A phenylalanine in a surface loop, followed by a valine and an isoleucine, marked one edge of the site on bacterial TsaE, the tRNA threonylcarbamoyladenosine biosynthesis protein.

Target sequence: MKTYKNICHNLEDTKKLAQRFAKLVTNGCFINLYGEIGAGKTAFVKLVAEALDVKEKVTSPSFVILNEYHTGSIPIYHFDLYRLENEGIKTIYDELREYSEGKQVTFVEWAEFNQNEAPFNHIEINVTYNDDDSRTYEFKSVGEDEIIEGLQK

Starting minibinder: DDDDDDDDDDDRRIRRFLIEAFYELLRKILTLLFSHPHFHLSDEDQEEFESIIEDFFDNKDEFSSVEILKPYLRLLRIRKRAQERRRRRRRRRR

Modelled complex:
Amino acid sequence: MKTYKNICHNLEDTKKLAQRFAKLVTNGCFINLYGEIGAGKTAFVKLVAEALDVKEKVTSPSFVILNEYHTGSIPIYHFDLYRLENEGIKTIYDELREYSEGKQVTFVEWAEFNQNEAPFNHIEINVTYNDDDSRTYEFKSVGEDEIIEGLQK
Amino acid sequence: DDDDDDDDDDDRRIRRFLIEAFYELLRKILTLLFSHPHFHLSDEDQEEFESIIEDFFDNKDEFSSVEILKPYLRLLRIRKRAQERRRRRRRRRR
Repeated sequence: MKTYKNICHNLEDTKKLAQRFAKLVTNGCFINLYGEIGAGKTAFVKLVAEALDVKEKVTSPSFVILNEYHTGSIPIYHFDLYRLENEGIKTIYDELREYSEGKQVTFVEWAEFNQNEAPFNHIEINVTYNDDDSRTYEFKSVGEDEIIEGLQK
Repeated sequence: DDDDDDDDDDDRRIRRFLIEAFYELLRKILTLLFSHPHFHLSDEDQEEFESIIEDFFDNKDEFSSVEILKPYLRLLRIRKRAQERRRRRRRRRR
């Protein structure tokens, strides 16, 4: 289980991080994104989608639950479960498993940092907004160590 | 007792939103099945599709928001599989 941490002091730093990550997920990845509202979760998804050549405007899938992007180099599925998070949240991973298999990039936005992990290969990203307006992106691998190794290089 | 009014309203709105989303997705899937000859479900997905609909209509009045979210996600999965099958056939024709 490997980890990688990057502190982004401005948008350019975050864009560079997103571009590096995008190159590492061209064969697909399931990503859980954690952090409070305004921490930078949706902004990171936008930057990764742009690096994967998505042509549409990337927006938060708030009350629509799922936004799909099919114009880029790989399909992107972007779930926002932040508003729906409750006691039964773990029980939906069976329904999400299909999005962890095959050649697509799936992002799921959550509210709470949680030790309970998806029961399939994935990346966890915890996004923290800091007092100096920088943002900390902490990556953790579950069965995707090669992606973390690529970020460390 | 009145402290819970805002929470009840939010839960009702979220639940209503998810029920509406389920109906809209169901309508879209049915429209595609009737109107697009290359959009179809596997035998397994057809059985699941019918089971989802039956369970939803039998139980929706008792479902919490998470319990509504699960059949909605299952319909999304079925649509995704059908769309991928349709897209794969388009590539092979080139």

That phenylalanine, the target's F63, began a hydrophobic stretch covered by the binder's first helix. The binder's third helix ran across the target's I92 and L66 and presented basic side chains to its E68, E95 and E98.

Every structure and binding verdict here came from computation, not experiment. Each round made substitutions in the best binder so far, called the reference.

## Round 1

R74E and R79K, according to the prediction, made the binder far worse at holding the target. No reliable pose emerged, and both were dropped. These third-helix arginines had formed salt bridges with the target's E95 and E68, respectively. Lysine preserved the charge, whereas glutamate set acid against acid, making R74E the likelier cause.

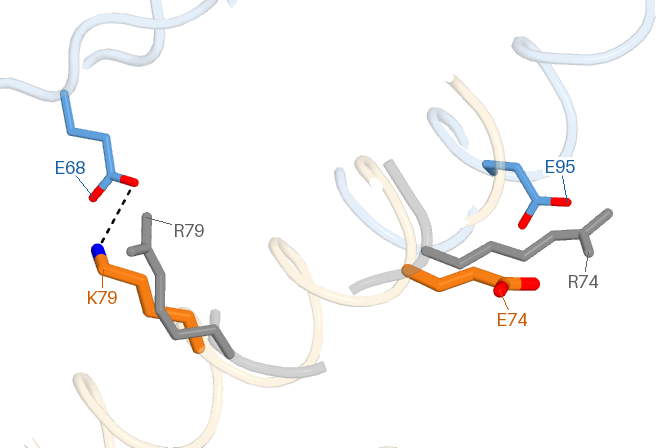
R74E and R79K near the target's E95 and E68, with old side chains gray, new ones orange and target residues blue. These views use one predicted model apiece and draw its polar contacts as dashes; the text follows the consensus of the predictions, so the two can differ.

## Round 2

With S35N and V66I, the predicted hold was neither firmer nor looser than the reference's, and neither was kept. Binder position 35 made no lasting contact. The larger I66 met the target's L84 instead of G88, and binder I14 reached target R83, without evident benefit.

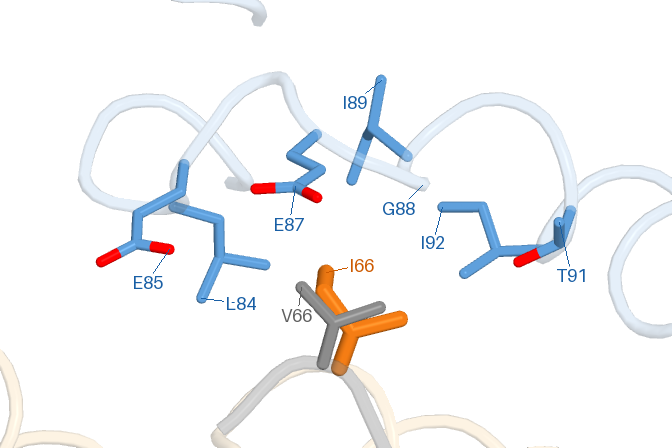
V66I among target residues including L84, G88 and I89.

## Round 3

The variant with D2N, T31A, L76A and R79K was predicted to bind better than the reference, and replaced it. Binder positions 2 and 31 lay outside the interface. A76 gave up leucine's contact with the target's L66 but made a backbone hydrogen bond to its Y99, while K79 preserved the bridge to target E68. Binder A21 and L69 also reached target I65. A smaller residue at 76 may have let the helix settle closer, though no substitution was isolated.

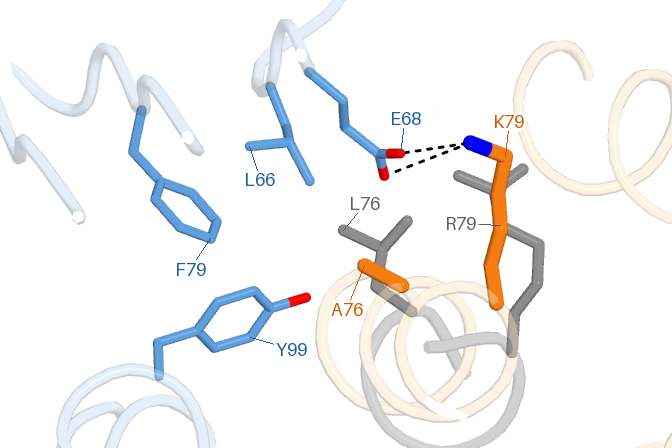
L76A and R79K beside the target's L66, E68, F79 and Y99.

## Round 4

F17L and R77L were predicted to leave the binder far worse at holding on, with no dependable pose, and were discarded. Binder F17 had covered the target's F63 and I65, and R77 had paired with its E98. Losing either the broad ring or the charge could have been responsible.

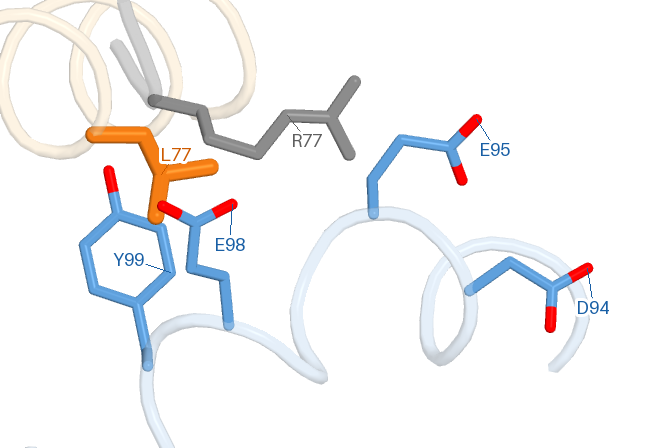
R77L, laid onto the earlier design's pose, near the target's D94, E95 and E98.

## Round 5

K70Y and R74Q gave a far looser predicted hold than the reference and were rejected. The variant could not be placed with confidence. Binder K70 had hydrogen-bonded to the target's T91 and leaned on its E95, which R74 bridged. Removing both positive charges plausibly left that glutamate without a partner.

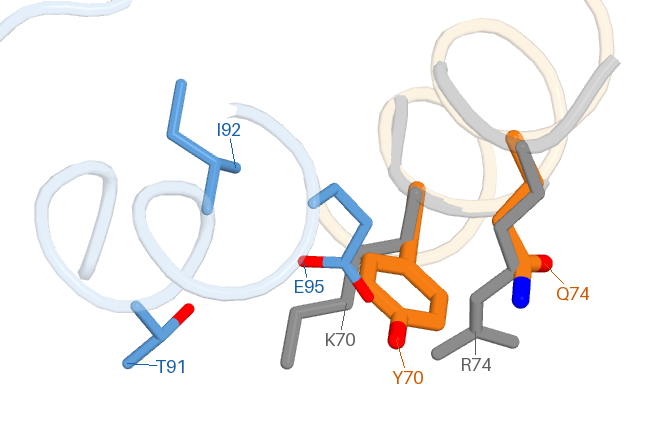
K70Y and R74Q, laid onto the earlier design's pose, by the target's T91, I92 and E95.

## Round 6

The variant with D61E, Y72F, K80M and R88A was expected to bind far worse than the reference, yielded no credible pose and was dropped. Binder positions 61 and 88 had made no stable contacts. Binder Y72 had hydrogen-bonded to the backbone of target L66, while K80 had lain along the target's Y77 and Y99 and hydrogen-bonded to its Q104. Neither replacement side chain could supply such a bond, so both were suspects.

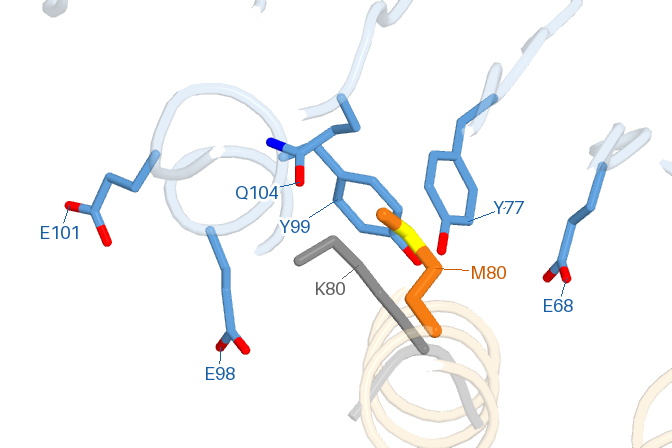
K80M, laid onto the earlier design's pose, among the target's Y77, Y99 and Q104.

## Round 7

K70Q and K80V, by the prediction, made the binder far worse at gripping the target, and neither was retained. The pose was again uncertain. Glutamine removed a charge near the target's E95, and valine lacked both the reach and the amine for its Q104. Each lysine had now been replaced in separate setbacks, suggesting that they mattered, but neither had been tested alone.

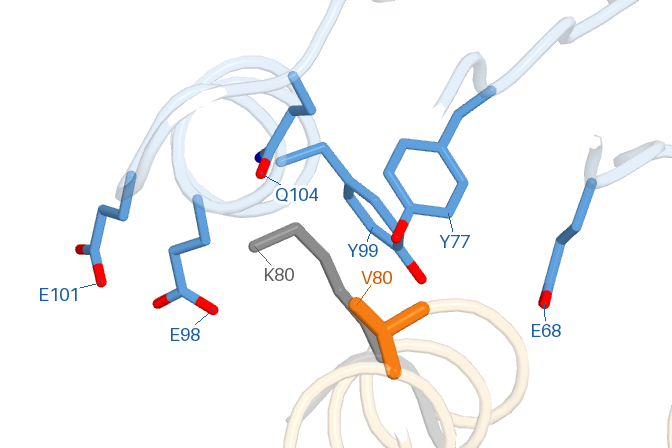
K80V near the target's Y77, Y99 and Q104.

## Round 8

With S65N and R81Q, the modelled hold was far looser, so the reference stood. Binder position 65 lost its faint contact with the target's L84, and Q81 only grazed target E98, where arginine had made a salt bridge. The pose shifted, separating binder V66 from target I89 and breaking the hydrogen bond from binder K70 to target T91. The lost charge pair may have helped anchor the helix.

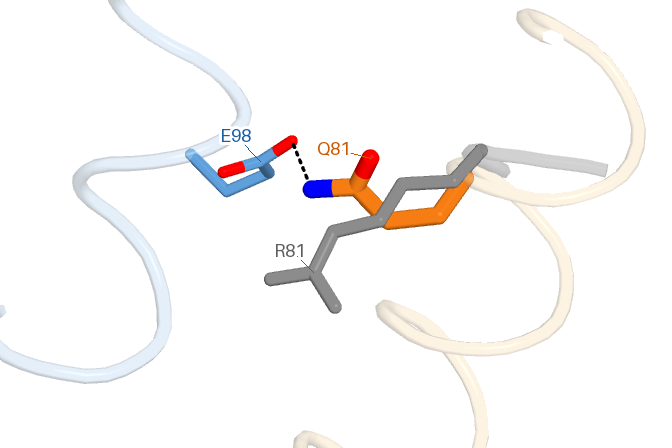
R81Q opposite the target's E98.

## Round 9

Relative to the reference, D10R and Y72F improved predicted binding, and both were carried forward. Binder R10 just brushed the target's N86. F72 still rested against the target's I65 and L66 without tyrosine's hydrogen bond, while binder L69 lost contact with that I65. These contacts did not explain the gain, though D10R might have suited the acidic surface. The hydroxyl was evidently dispensable here, pointing suspicion for round 6 toward K80M.

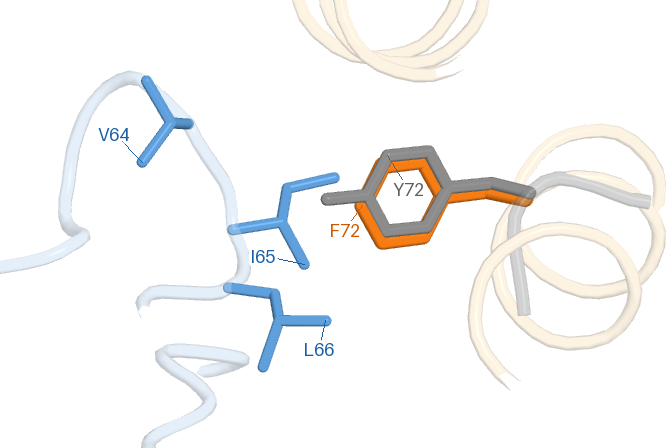
Y72F beside the target's V64, I65 and L66.

## Round 10

L18M and R87E were predicted to make the binder worse at holding the target and were set aside. Binder M18 kept the target's I65 but lost its L84, perhaps because a flexible, unbranched chain fitted less snugly. At binder position 87, glutamate abandoned arginine's contact with target P75 and only skimmed target H70.

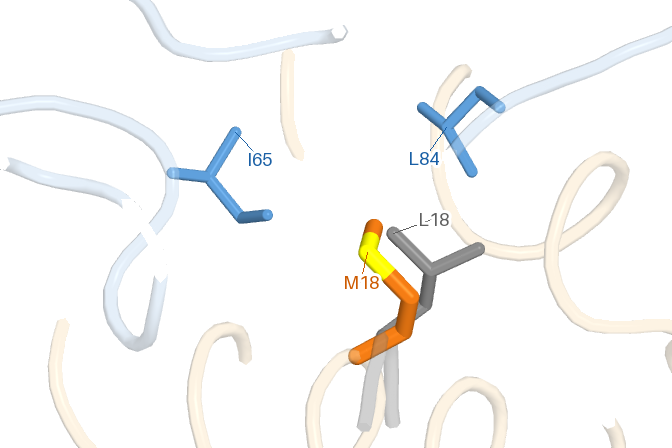
L18M with the target's I65 and L84.

## Round 11

S65T and L73A produced a far looser computed hold than the reference, without a trustworthy pose, and were discarded. Binder S65 had only grazed the target's L84 and E87, whereas L73 had nestled among its F79, I92, E95 and L96. Alanine probably left this largely hydrophobic pocket unfilled, although position 65 had also changed in round 8's setback.

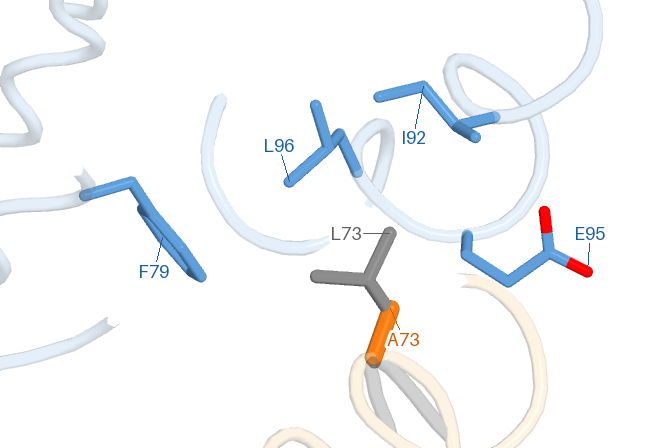
L73A, laid onto the earlier design's pose, facing the target's F79, I92, E95 and L96.

## Round 12

The variant with V66I and Q83H was predicted to bind better, and it became the reference. Binder I66 kept valine's contact with the target's I89 but lost its E87, while H83 lay against target H70, as glutamine had. An extra carbon or a flat ring could have improved the fit. V66I had brought no gain alongside S35N, so either Q83H or the altered background may have mattered.

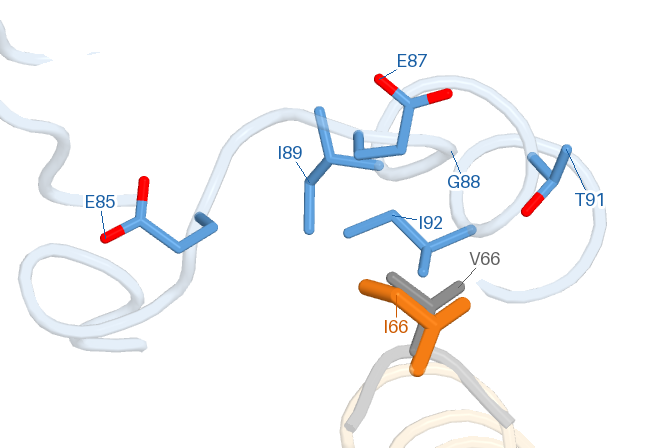
V66I near the target's E87, G88 and I89.

## Round 13

L69Y and H83Y, according to the prediction, weakened the binder's hold and were not kept. Binder Y69 retained the target's L81 and L84 but exchanged I92 for I65, while Y83 stayed against target H70. Binder K70 traded its hydrogen bond with target T91 for one to that residue's backbone, and gained a bridge to target E95. Binder F17 lost target R83. Tyrosine's bulk at 69 may have disturbed the surrounding fit.

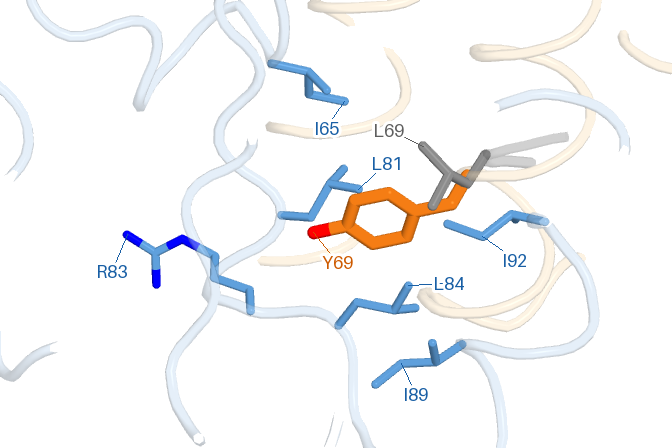
L69Y among the target's I65, L81, L84 and I92.

## Round 14

With R27G and L33Q, the predicted hold was looser than the reference's, and both were dropped. Neither first-helix position contacted the target consistently, yet binder K70 lost its hydrogen bond to target T91, binder R74 lay less closely against target E95, and binder D11 approached the like-charged target E87. The effect was presumably indirect: glycine destabilizes helices, and glutamine may have weakened the binder's own packing.

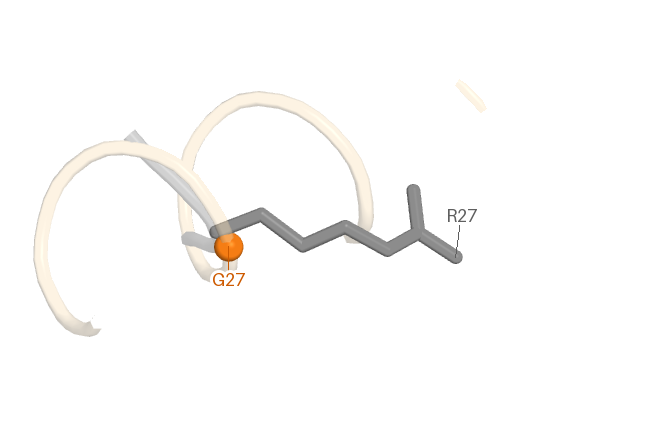
R27G, with no target residue close enough to be drawn.

## Round 15

Relative to the reference, K79Y and R81Y made computed binding far worse, and both were rejected. Binder Y79 still touched the target's E68 but could not form a salt bridge, and Y81 lost target E98 altogether. Binder R74 and K80 also lost packing against target E95 and Q104, respectively. Aromatic bulk was apparently no replacement for charge.

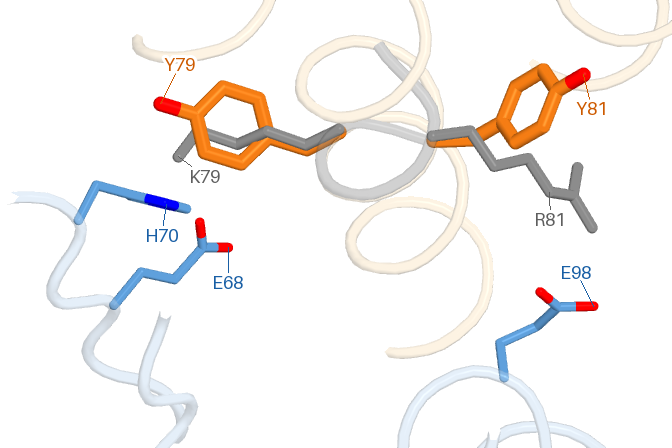
K79Y and R81Y near the target's E68, H70 and E98.

## Round 16

I14L, F17Q, L18K and L69E were predicted to make the binder far worse at holding the target and were discarded. Binder L14 reached the target's F63 and Y82, but Q17 kept only F63, losing S62, I65 and R83. Binder K18 exchanged target L84 for Y82, and E69 lost target L84 and I92. Placing polar and charged groups against this greasy surface probably cost more than the new contacts repaid.

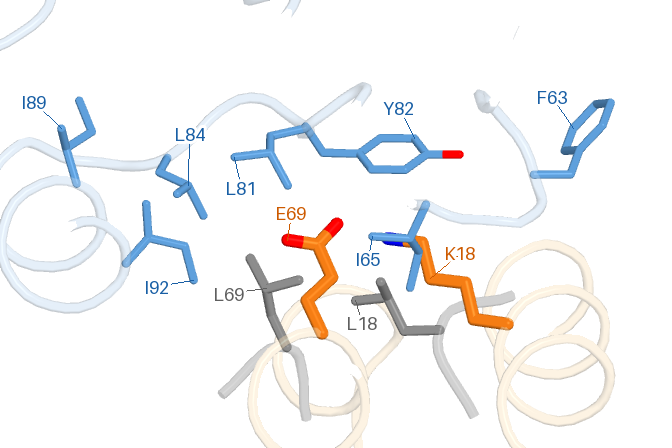
L69E and L18K among the target's F63, I65, L81, Y82 and L84.

## What the predictions favored

The best design came from round 12 and was predicted, with a confident interface, to bind far better than the start. It carried D2N, D10R, T31A, V66I, Y72F, L76A, R79K and Q83H.

Final sequence: DNDDDDDDDRDRRIRRFLIEAFYELLRKILALLFSHPHFHLSDEDQEEFESIIEDFFDNKDEFSSIEILKPFLRLARIKKRAHERRRRRRRRRR

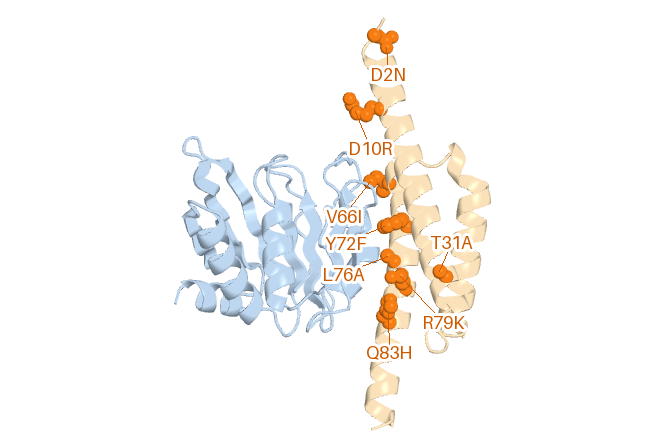
The final complex, with the target pale blue, the binder pale orange and side chains that differ from the start as orange spheres.

Because substitutions always came in groups, each position's role remained an inference. The predictions favored a hydrophobic center: binder F17, L18 and F72 around the target's I65, leucines at binder 69 and 73 against the target's L81, L84, F79, I92 and L96, and binder I66 against target I89. A small residue at binder 76 and histidine at 83 accompanied gains.

Around that center, they favored long, basic binder side chains: K70 and R74 by target T91 and E95, R77 and R81 by target E98, K79 by target E68, and K80 along target Y77 and Y99. They argued against neutralizing or reversing those charges, shrinking L73, putting bulky or charged residues at 69, making F17 and L18 polar, and disrupting the first helix, even away from the interface.